A nanobody on the helical face of acyl carrier protein

The surface this nanobody covers is built from helices, with a hydrophobic patch bordered by acidic and other polar side chains. It belongs to the target, an acyl carrier protein from Gammaproteobacteria. Nothing here has been tested at the bench: the structures and every effect on binding are a model's predictions.

Target sequence: MTSIQNQIEELLGTFWDEREIAIASDPTSINDLGAPMDSLTACEAMIDIDVIVGKKVPVEVVIRNGGYESRDQFIQQVTEGVLTYLGKGNE

Starting nanobody: EVQLVESGGGLVQAGGSLGLSCSASGLTSRILFMGWYRQAPGKQREFVARIFPSGDTDYADTVKGRFTISRDNAKNTVYLQMNSLKPEDTAVYYCSSYVLRSGQYWGQGTLVTVSS

Here is the predicted structure of the unmutated complex.
Amino acid sequence: MTSIQNQIEELLGTFWDEREIAIASDPTSINDLGAPMDSLTACEAMIDIDVIVGKKVPVEVVIRNGGYESRDQFIQQVTEGVLTYLGKGNE
Amino acid sequence: EVQLVESGGGLVQAGGSLGLSCSASGLTSRILFMGWYRQAPGKQREFVARIFPSGDTDYADTVKGRFTISRDNAKNTVYLQMNSLKPEDTAVYYCSSYVLRSGQYWGQGTLVTVSS
Repeated sequence: MTSIQNQIEELLGTFWDEREIAIASDPTSINDLGAPMDSLTACEAMIDIDVIVGKKVPVEVVIRNGGYESRDQFIQQVTEGVLTYLGKGNE
Repeated sequence: EVQLVESGGGLVQAGGSLGLSCSASGLTSRILFMGWYRQAPGKQREFVARIFPSGDTDYADTVKGRFTISRDNAKNTVYLQMNSLKPEDTAVYYCSSYVLRSGQYWGQGTLVTVSS
């Protein structure tokens, strides 16, 4: 059960860290609504998520409109959204 | 850009074992996972195994319990230990890496032949 959760979290952490480097290299960059990870950029992570989970997960049920303010928030909320969508009827 | 080099293929008798290795070079910082696929003559390329930097692994049902994927994090190298080999394992084995936001990259392949 937890293997797919760990893989999603690892992906999202790598995604955040790579994006943080890109933001730091552009001093004029401003996140949507002031968040470090804007919602449009966060939606890009779903392309890679679909690969890991083997099916299309709708961005609108996972990615929040205001973006994310921290690494932990991004990882936790996106992972929870993906697992909730996938976990549907598995109990 | 990522470049993948496989090694270790060859001829082996059924029931035997063989180890494959693959090293990655180039822009390896965005590699999310590495793995192995295989393609038998006349068939589609199929997933065999993948491994994440954390050590988490996934296997195709047809190889579970017989194949083990591992990695050397310091060298960006992955290994596939193949045990209890069967003639149906005969294929060209391709190393792969998934690069965040760029997709999947492939090595040139290494032939594994399992004789009965």

Residues are numbered sequentially along each chain, without an antibody numbering scheme. At the outset, the binder's CDR1 lays Arg30, Leu32 and Phe33 against target Glu18, Leu11, Val51 and Ile52. CDR2 and its flanks meet Gln7, Glu10 and Ile52, while CDR3 covers Thr14, Phe15, Glu18, Asp48 and Val51. All mutations are in the binder, and each candidate is made from and compared with the working design, the best one so far.

The first candidate combines p.Arg30Asn and p.Pro53Tyr, and is expected to leave binding about the same. In CDR1, Asn30 still rests against target Glu18 and adds a hydrogen bond to it. In CDR2, Tyr53 replaces proline's packing on target Glu10 with a backbone hydrogen bond. Binder Arg101 switches its salt bridge from Glu18 to Glu44. The exchanges seem to balance, and neither mutation is kept.

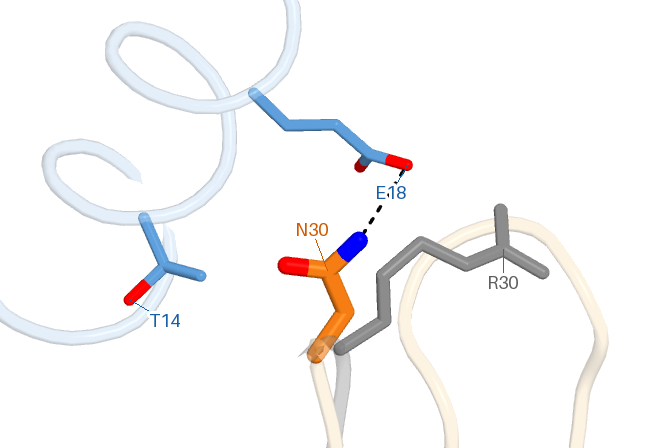
The p.Arg30Asn site near target Thr14 and Glu18, with the old side chain gray, the new one orange and target residues blue. Each close-up shows one of several predicted models, with close polar atoms joined by dashes; the text follows the consensus of the predictions, so the two can differ.

Together, p.Leu32Glu and p.Leu100Phe are expected to hurt. Leu32 ordinarily touches target Leu11 and Ile52, and Leu100 touches Thr14, Phe15 and Asp48, but this candidate cannot be placed with confidence. A carboxylate suits a hydrophobic patch poorly, and the larger ring may crowd its neighbors; either could be responsible.

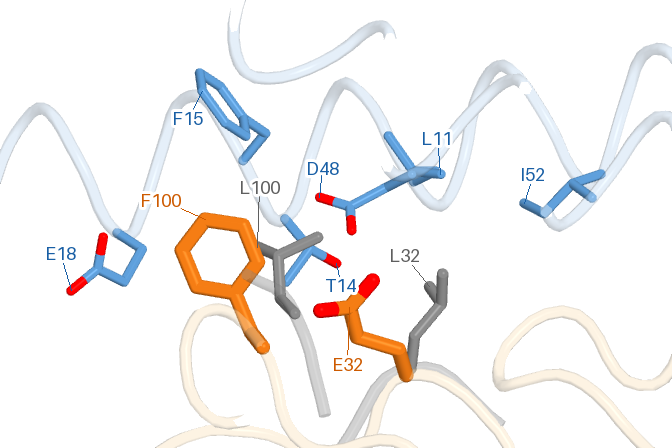
Mutations p.Leu32Glu and p.Leu100Phe, overlaid on the earlier pose by target Leu11, Thr14, Phe15 and Ile52.

With p.Asp56Ser and p.Arg101Leu, no real change in binding is expected. Asp56 only grazes the target, whereas Ser56 hydrogen bonds to Ser3 and Gln7. In CDR3, Leu101 gives up the salt bridge to target Glu18, keeps Phe15, and gains packing on Glu44 and a backbone hydrogen bond to Asp48. The working design stays as it is.

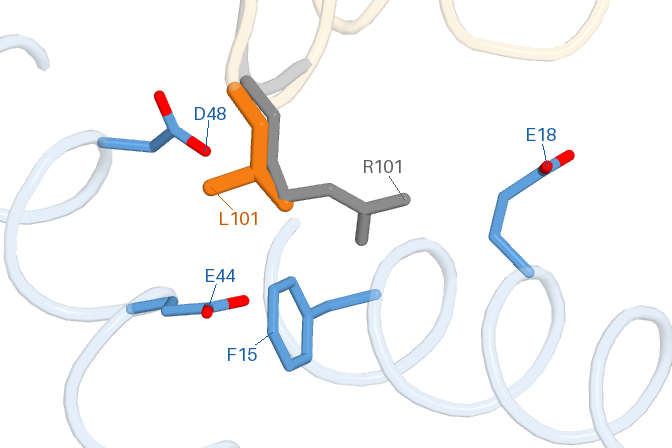
The p.Arg101Leu site with target Phe15, Glu18, Glu44 and Asp48.

The CDR2 pair p.Phe52Tyr and p.Pro53Leu is expected to hurt binding. In the working design, Phe52 lies against target Gln7, Glu10 and Ile52, with Pro53 also on Glu10. The candidate has no reliable pose, so it is unclear whether the added hydroxyl or the branched leucine is the obstacle.

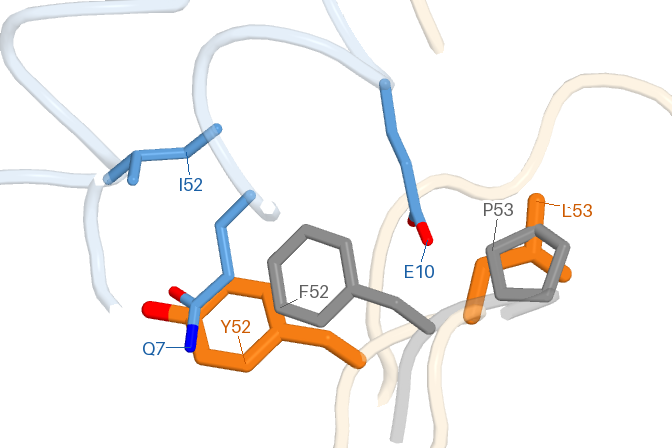
Mutations p.Phe52Tyr and p.Pro53Leu beside target Gln7, Glu10 and Ile52.

The mutation p.Leu32Ile is expected to help. This CDR1 side chain stays on target Leu11 but exchanges Ile52 for Thr14. Binder Leu100 gains contact with Glu18, while Arg101 loses its salt bridge there. Isoleucine is as hydrophobic as leucine but branches nearer the backbone, so the benefit probably comes from shape. Ile32 enters the working design.

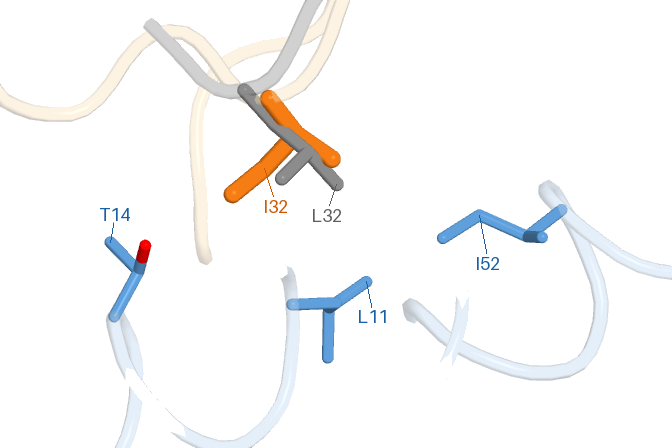
The p.Leu32Ile site among target Leu11, Thr14 and Ile52.

Next come p.Ser54Arg and p.Asp56Ser, which are expected to help. Arg54 keeps the backbone hydrogen bond to target Glu10 and packs against that residue in place of serine's side-chain bond. Ser56 bonds to Ser3 and Gln7 and also rests on Gln7. Adding a positive charge and removing a negative one plausibly suits this acidic target, although Arg54 shows no salt bridge. Both are carried forward, and the credit belongs to the pair.

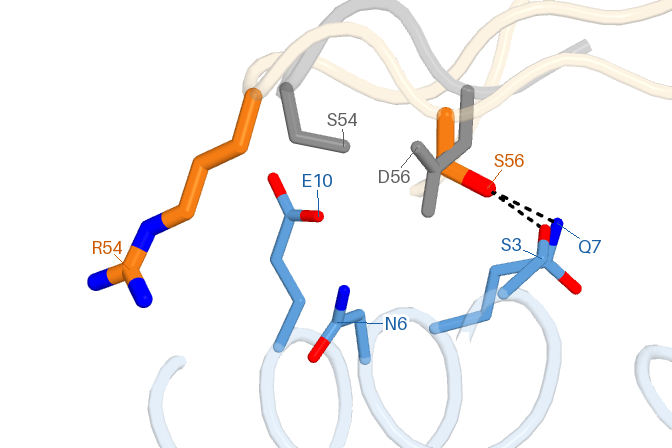
Mutations p.Ser54Arg and p.Asp56Ser with target Ser3, Asn6, Gln7 and Glu10.

A candidate bearing p.Pro53Lys and p.Tyr98Leu is expected to bind about as well as the working design. Lys53 makes a backbone hydrogen bond to target Glu10. In CDR3, Tyr98 bonds to Asp48 and packs on Asp48 and Val51; Leu98 settles on Val51 and Ile52 instead, and binder Leu100 also leaves Asp48. Hydrophobic contact may compensate for the missing bond. The pair is not adopted.

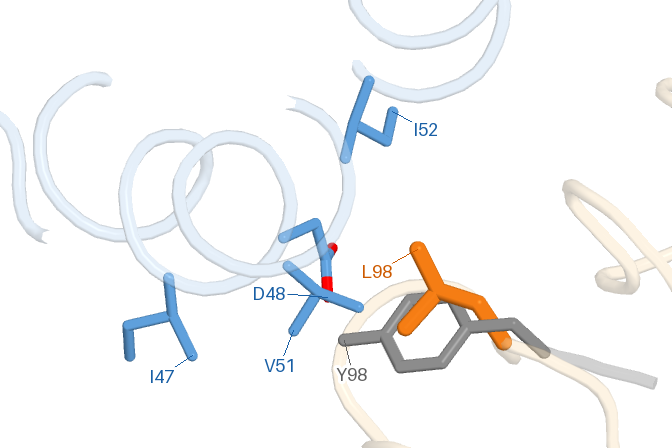
The p.Tyr98Leu site with target Ile47, Asp48, Val51 and Ile52.

Combining p.Phe52Tyr with p.Tyr98Arg is expected to hurt severely. No trustworthy pose emerges once the rings that cover target Gln7, Ile52, Asp48 and Val51 are altered. Arginine might in principle pair with Asp48, but it also brings a charge close to Val51. Tyr52 is an equally plausible cause.

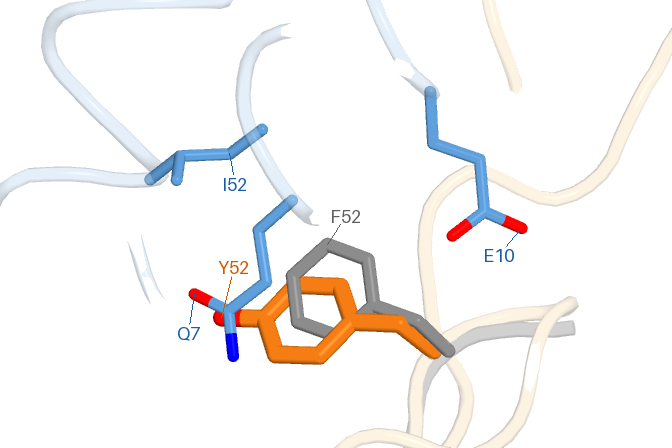
Mutation p.Phe52Tyr, superimposed on the earlier pose near target Gln7, Glu10 and Ile52.

Taken alone, p.Arg101Leu is expected to make little difference. Arg101 now forms a salt bridge with target Glu44, which leucine replaces with simple packing. Both residues touch Phe15 and bond to Asp48 through the backbone, though binder Leu100 loses its own Asp48 contact. The charge at position 101 appears dispensable, but nothing is gained, and arginine stays.

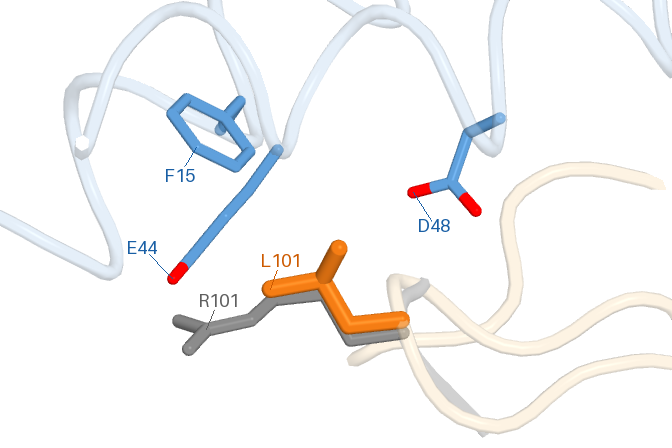
The p.Arg101Leu site beside target Phe15, Glu44 and Asp48.

The single mutation p.Pro53Lys is expected to be neutral. Lysine offers target Glu10 a backbone hydrogen bond, which proline cannot donate, and binder Phe52 comes to rest on Glu10 as proline's packing disappears. The new positive charge finds no salt bridge. Pro53 is retained.

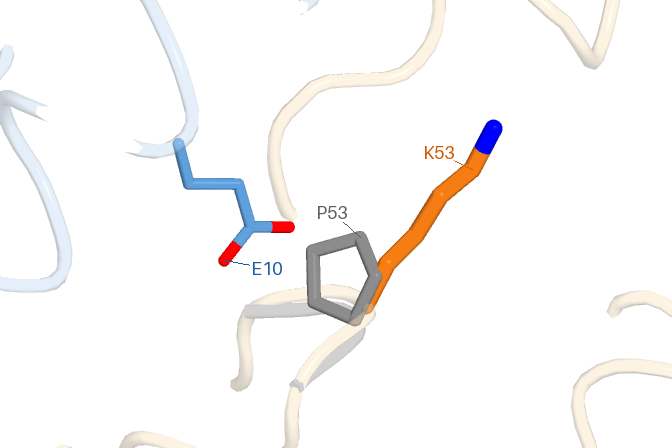
The p.Pro53Lys site next to target Glu10.

When p.Pro53Ile accompanies p.Tyr98Asp, the pair is expected to hurt greatly, and its position on the target is uncertain. Asp98 would put a carboxylate beside target Asp48 and remove the ring from Val51. Repulsion is a reasonable explanation, particularly as position 53 tolerates lysine, but Ile53 near Glu10 may also contribute.

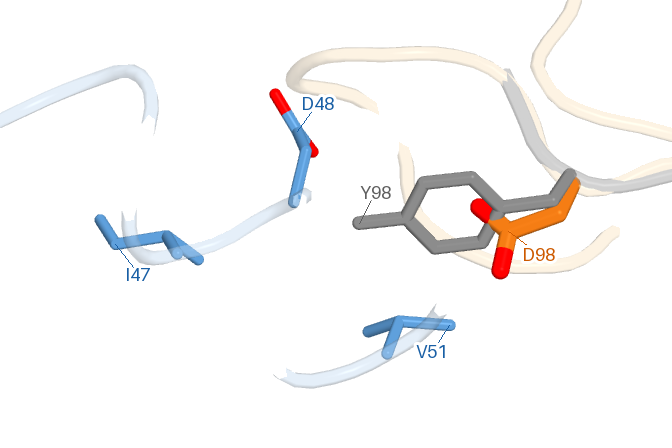
Mutation p.Tyr98Asp, overlaid on the earlier pose by target Ile47, Asp48 and Val51.

The mutations p.Arg50Ser and p.Tyr98His are expected to hurt a great deal. Arg50 hydrogen bonds to both target Gln7 and the backbone of Ile52, whereas the short serine scarcely reaches Gln7. His98 preserves the Asp48 bond and touches Val51 and Ile52, yet the whole pose shifts. Binder Phe33 moves from Val51 to Gln7 and Ile52, Phe52 leaves Ile52, and Arg54 loses its bond to Glu10. This suggests that Arg50 holds the binder in register, although histidine's part cannot be separated.

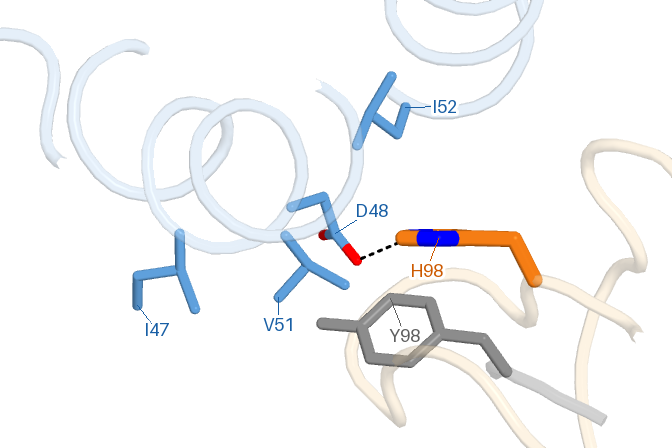
The p.Tyr98His site with target Ile47, Asp48, Val51 and Ile52.

For p.Arg54Asp with p.Tyr98Trp, the changes are expected to hurt badly. Trp98 still bonds to target Asp48 and packs on Val51. Asp54, however, abandons Glu10 for a hydrogen bond to Asn6, as might follow from repulsion between two acids. Binder Pro53 also leaves Glu10, and Arg50 and Asp58 both release Gln7, though Arg50 gains a bond to the Val51 backbone.

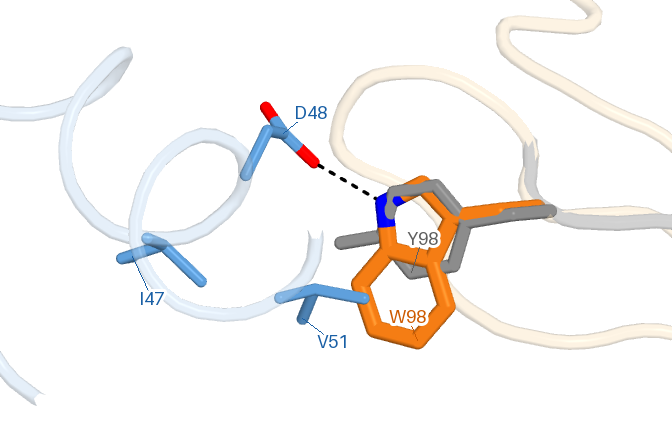
The p.Tyr98Trp site by target Ile47, Asp48 and Val51.

Pairing p.Arg54Asp with p.Ser102Arg is expected to hurt. Position 102 in CDR3 has no lasting target contact with either side chain. Asp54 again leaves target Glu10, now only brushing Asn6, and the bonds from binder Arg50 and Asp58 to Gln7 and from Ser56 to Ser3 disappear. Extra packing by Ile32 and Leu100 does not compensate. The recurring losses suggest that an acid at 54 unsettles CDR2.

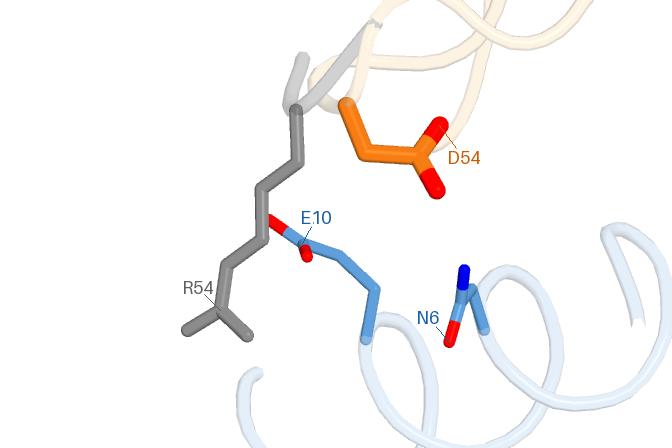
The p.Arg54Asp site near target Asn6 and Glu10.

In CDR1, p.Arg30Gly and p.Phe33Ala together are expected to hurt considerably. They remove the side chain that now forms a salt bridge with target Glu18 and the ring that covers Val51, and no dependable pose remains. Lost packing, lost charge and a more flexible loop could all play a part.

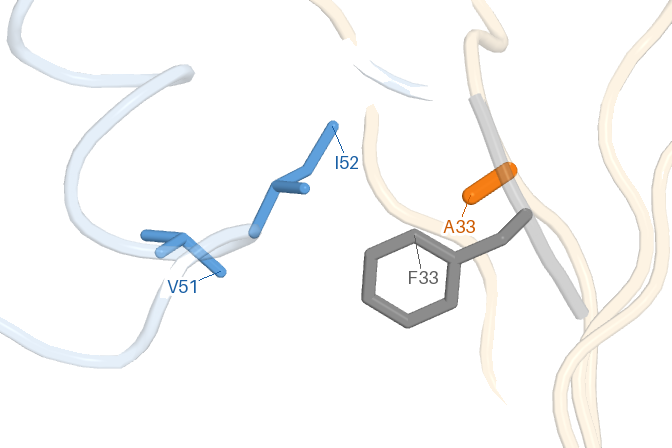
The p.Phe33Ala site beside target Val51 and Ile52.

The candidate with p.Asp58Asn and p.Val99Leu is expected to help. Asn58, flanking CDR2, keeps the hydrogen bond to target Gln7 while shedding a negative charge. Position 99 in CDR3 makes no persistent target contact before or after. Binder Arg30 gains packing on Thr14 and Arg50 on Ile52, while Leu100 leaves Asp48. Reduced repulsion or a subtle change in loop shape could be the reason; the contacts do not settle it. Both mutations join the working design.

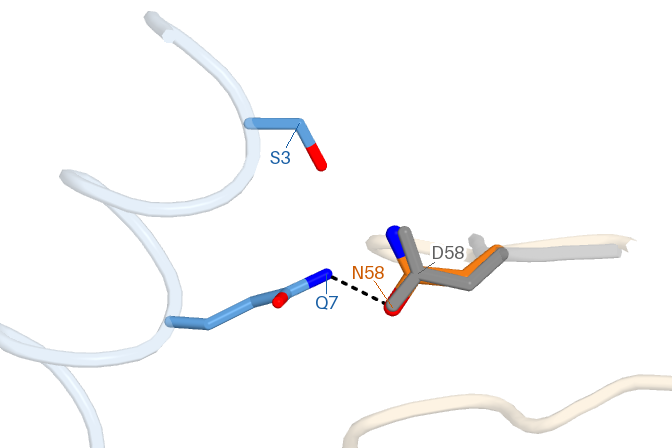
The p.Asp58Asn site with target Ser3 and Gln7.

Introducing p.Arg54Asn and p.Ser56Thr is expected to hurt markedly. The working design holds target Glu10 through Arg54, and Ser3 and Gln7 through Ser56, but the candidate cannot be positioned reliably. Asparagine lacks arginine's length and charge, and threonine's methyl group may crowd a site that serine fits closely.

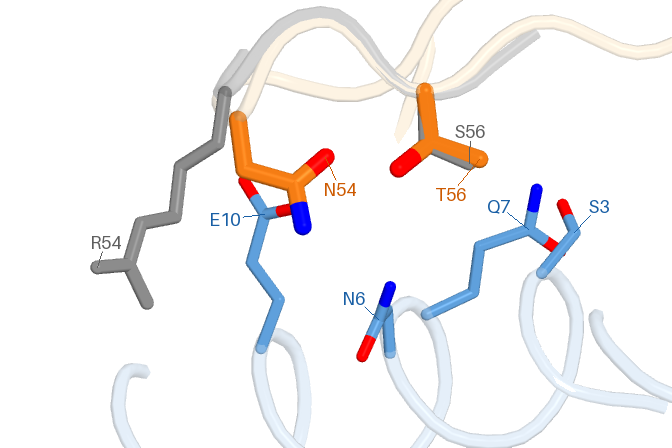
Mutations p.Arg54Asn and p.Ser56Thr, superimposed on the earlier pose by target Ser3, Asn6, Gln7 and Glu10.

The combination of p.Arg30Tyr and p.Tyr98Thr is expected to hurt substantially, and yields no convincing pose. Tyrosine cannot reproduce the salt bridge from Arg30 to target Glu18, and threonine is probably too short to span Asp48 and Val51. Their separate effects are unknown.

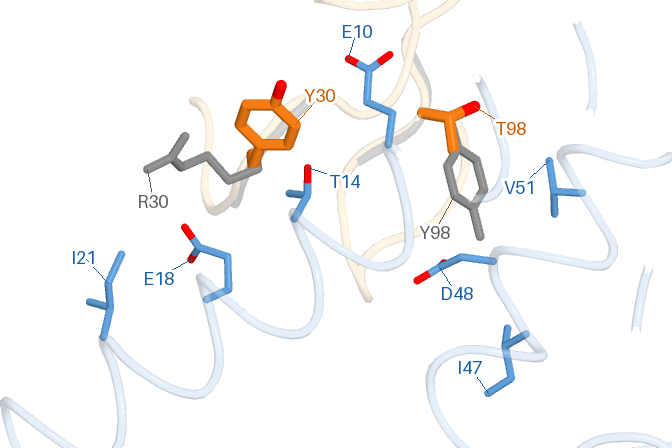
Mutations p.Arg30Tyr and p.Tyr98Thr, overlaid on the earlier pose near target Thr14, Glu18, Asp48 and Val51.

With p.Phe52Tyr and p.Ser56Asn, the mutations are expected to hurt sharply, and the pose is again unresolved. Both enlarge side chains that lie against target Gln7, so crowding is plausible. Every candidate containing Tyr52 fares poorly, which casts suspicion on its hydroxyl, although it never appears alone.

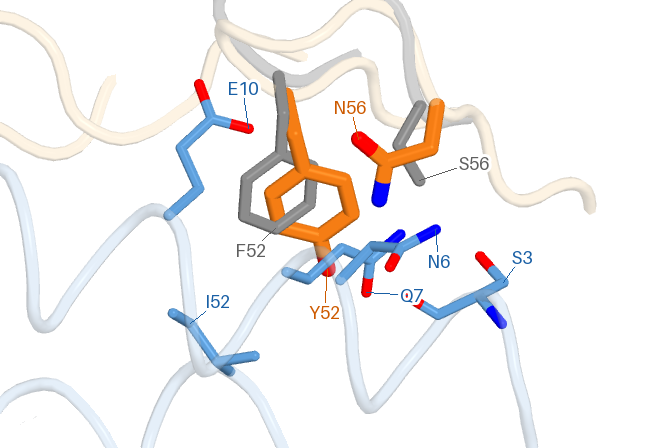
Mutations p.Phe52Tyr and p.Ser56Asn, placed on the earlier pose with target Ser3, Gln7, Glu10 and Ile52.

The best design overall carries p.Leu32Ile, p.Ser54Arg, p.Asp56Ser, p.Asp58Asn and p.Val99Leu. It is predicted to bind far better than the starting nanobody, with moderate confidence in the modeled interface.

Final nanobody: EVQLVESGGGLVQAGGSLGLSCSASGLTSRIIFMGWYRQAPGKQREFVARIFPRGSTNYADTVKGRFTISRDNAKNTVYLQMNSLKPEDTAVYYCSSYLLRSGQYWGQGTLVTVSS

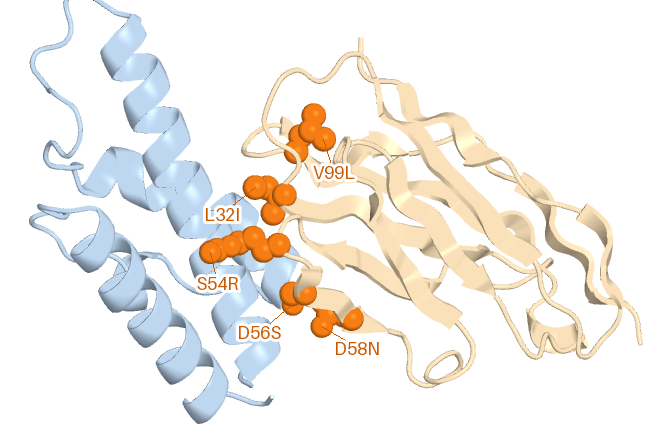
The whole final complex, with the target pale blue, the binder pale orange and the side chains that differ from the start as orange spheres.

Against this target, the predictions favor hydrophobic cover over the central patch: binder Ile32 on Leu11 and Thr14, Phe33 on Val51, Phe52 on Ile52 and Gln7, and Leu100 on Thr14 and Phe15. Position 98 appears to need substantial nonpolar contact with Val51, from tyrosine or leucine; a hydrogen bond to Asp48 does not by itself ensure a good outcome. Around the rim, they favor long basic side chains, with Arg30 at Glu18, Arg54 at Glu10 and Arg50 bridging Gln7 and the Ile52 backbone, together with small neutral partners for Gln7 in Ser56 and Asn58. Positions 53 and 101 allow more freedom.

The changes to avoid are known only from paired mutations, so each remains an inference. The predictions disfavor acids at binder positions 32, 54 and 98, tyrosine at 52, anything bulkier than serine at 56, and stripping back the side chains that reach the target from 30, 33 and 50.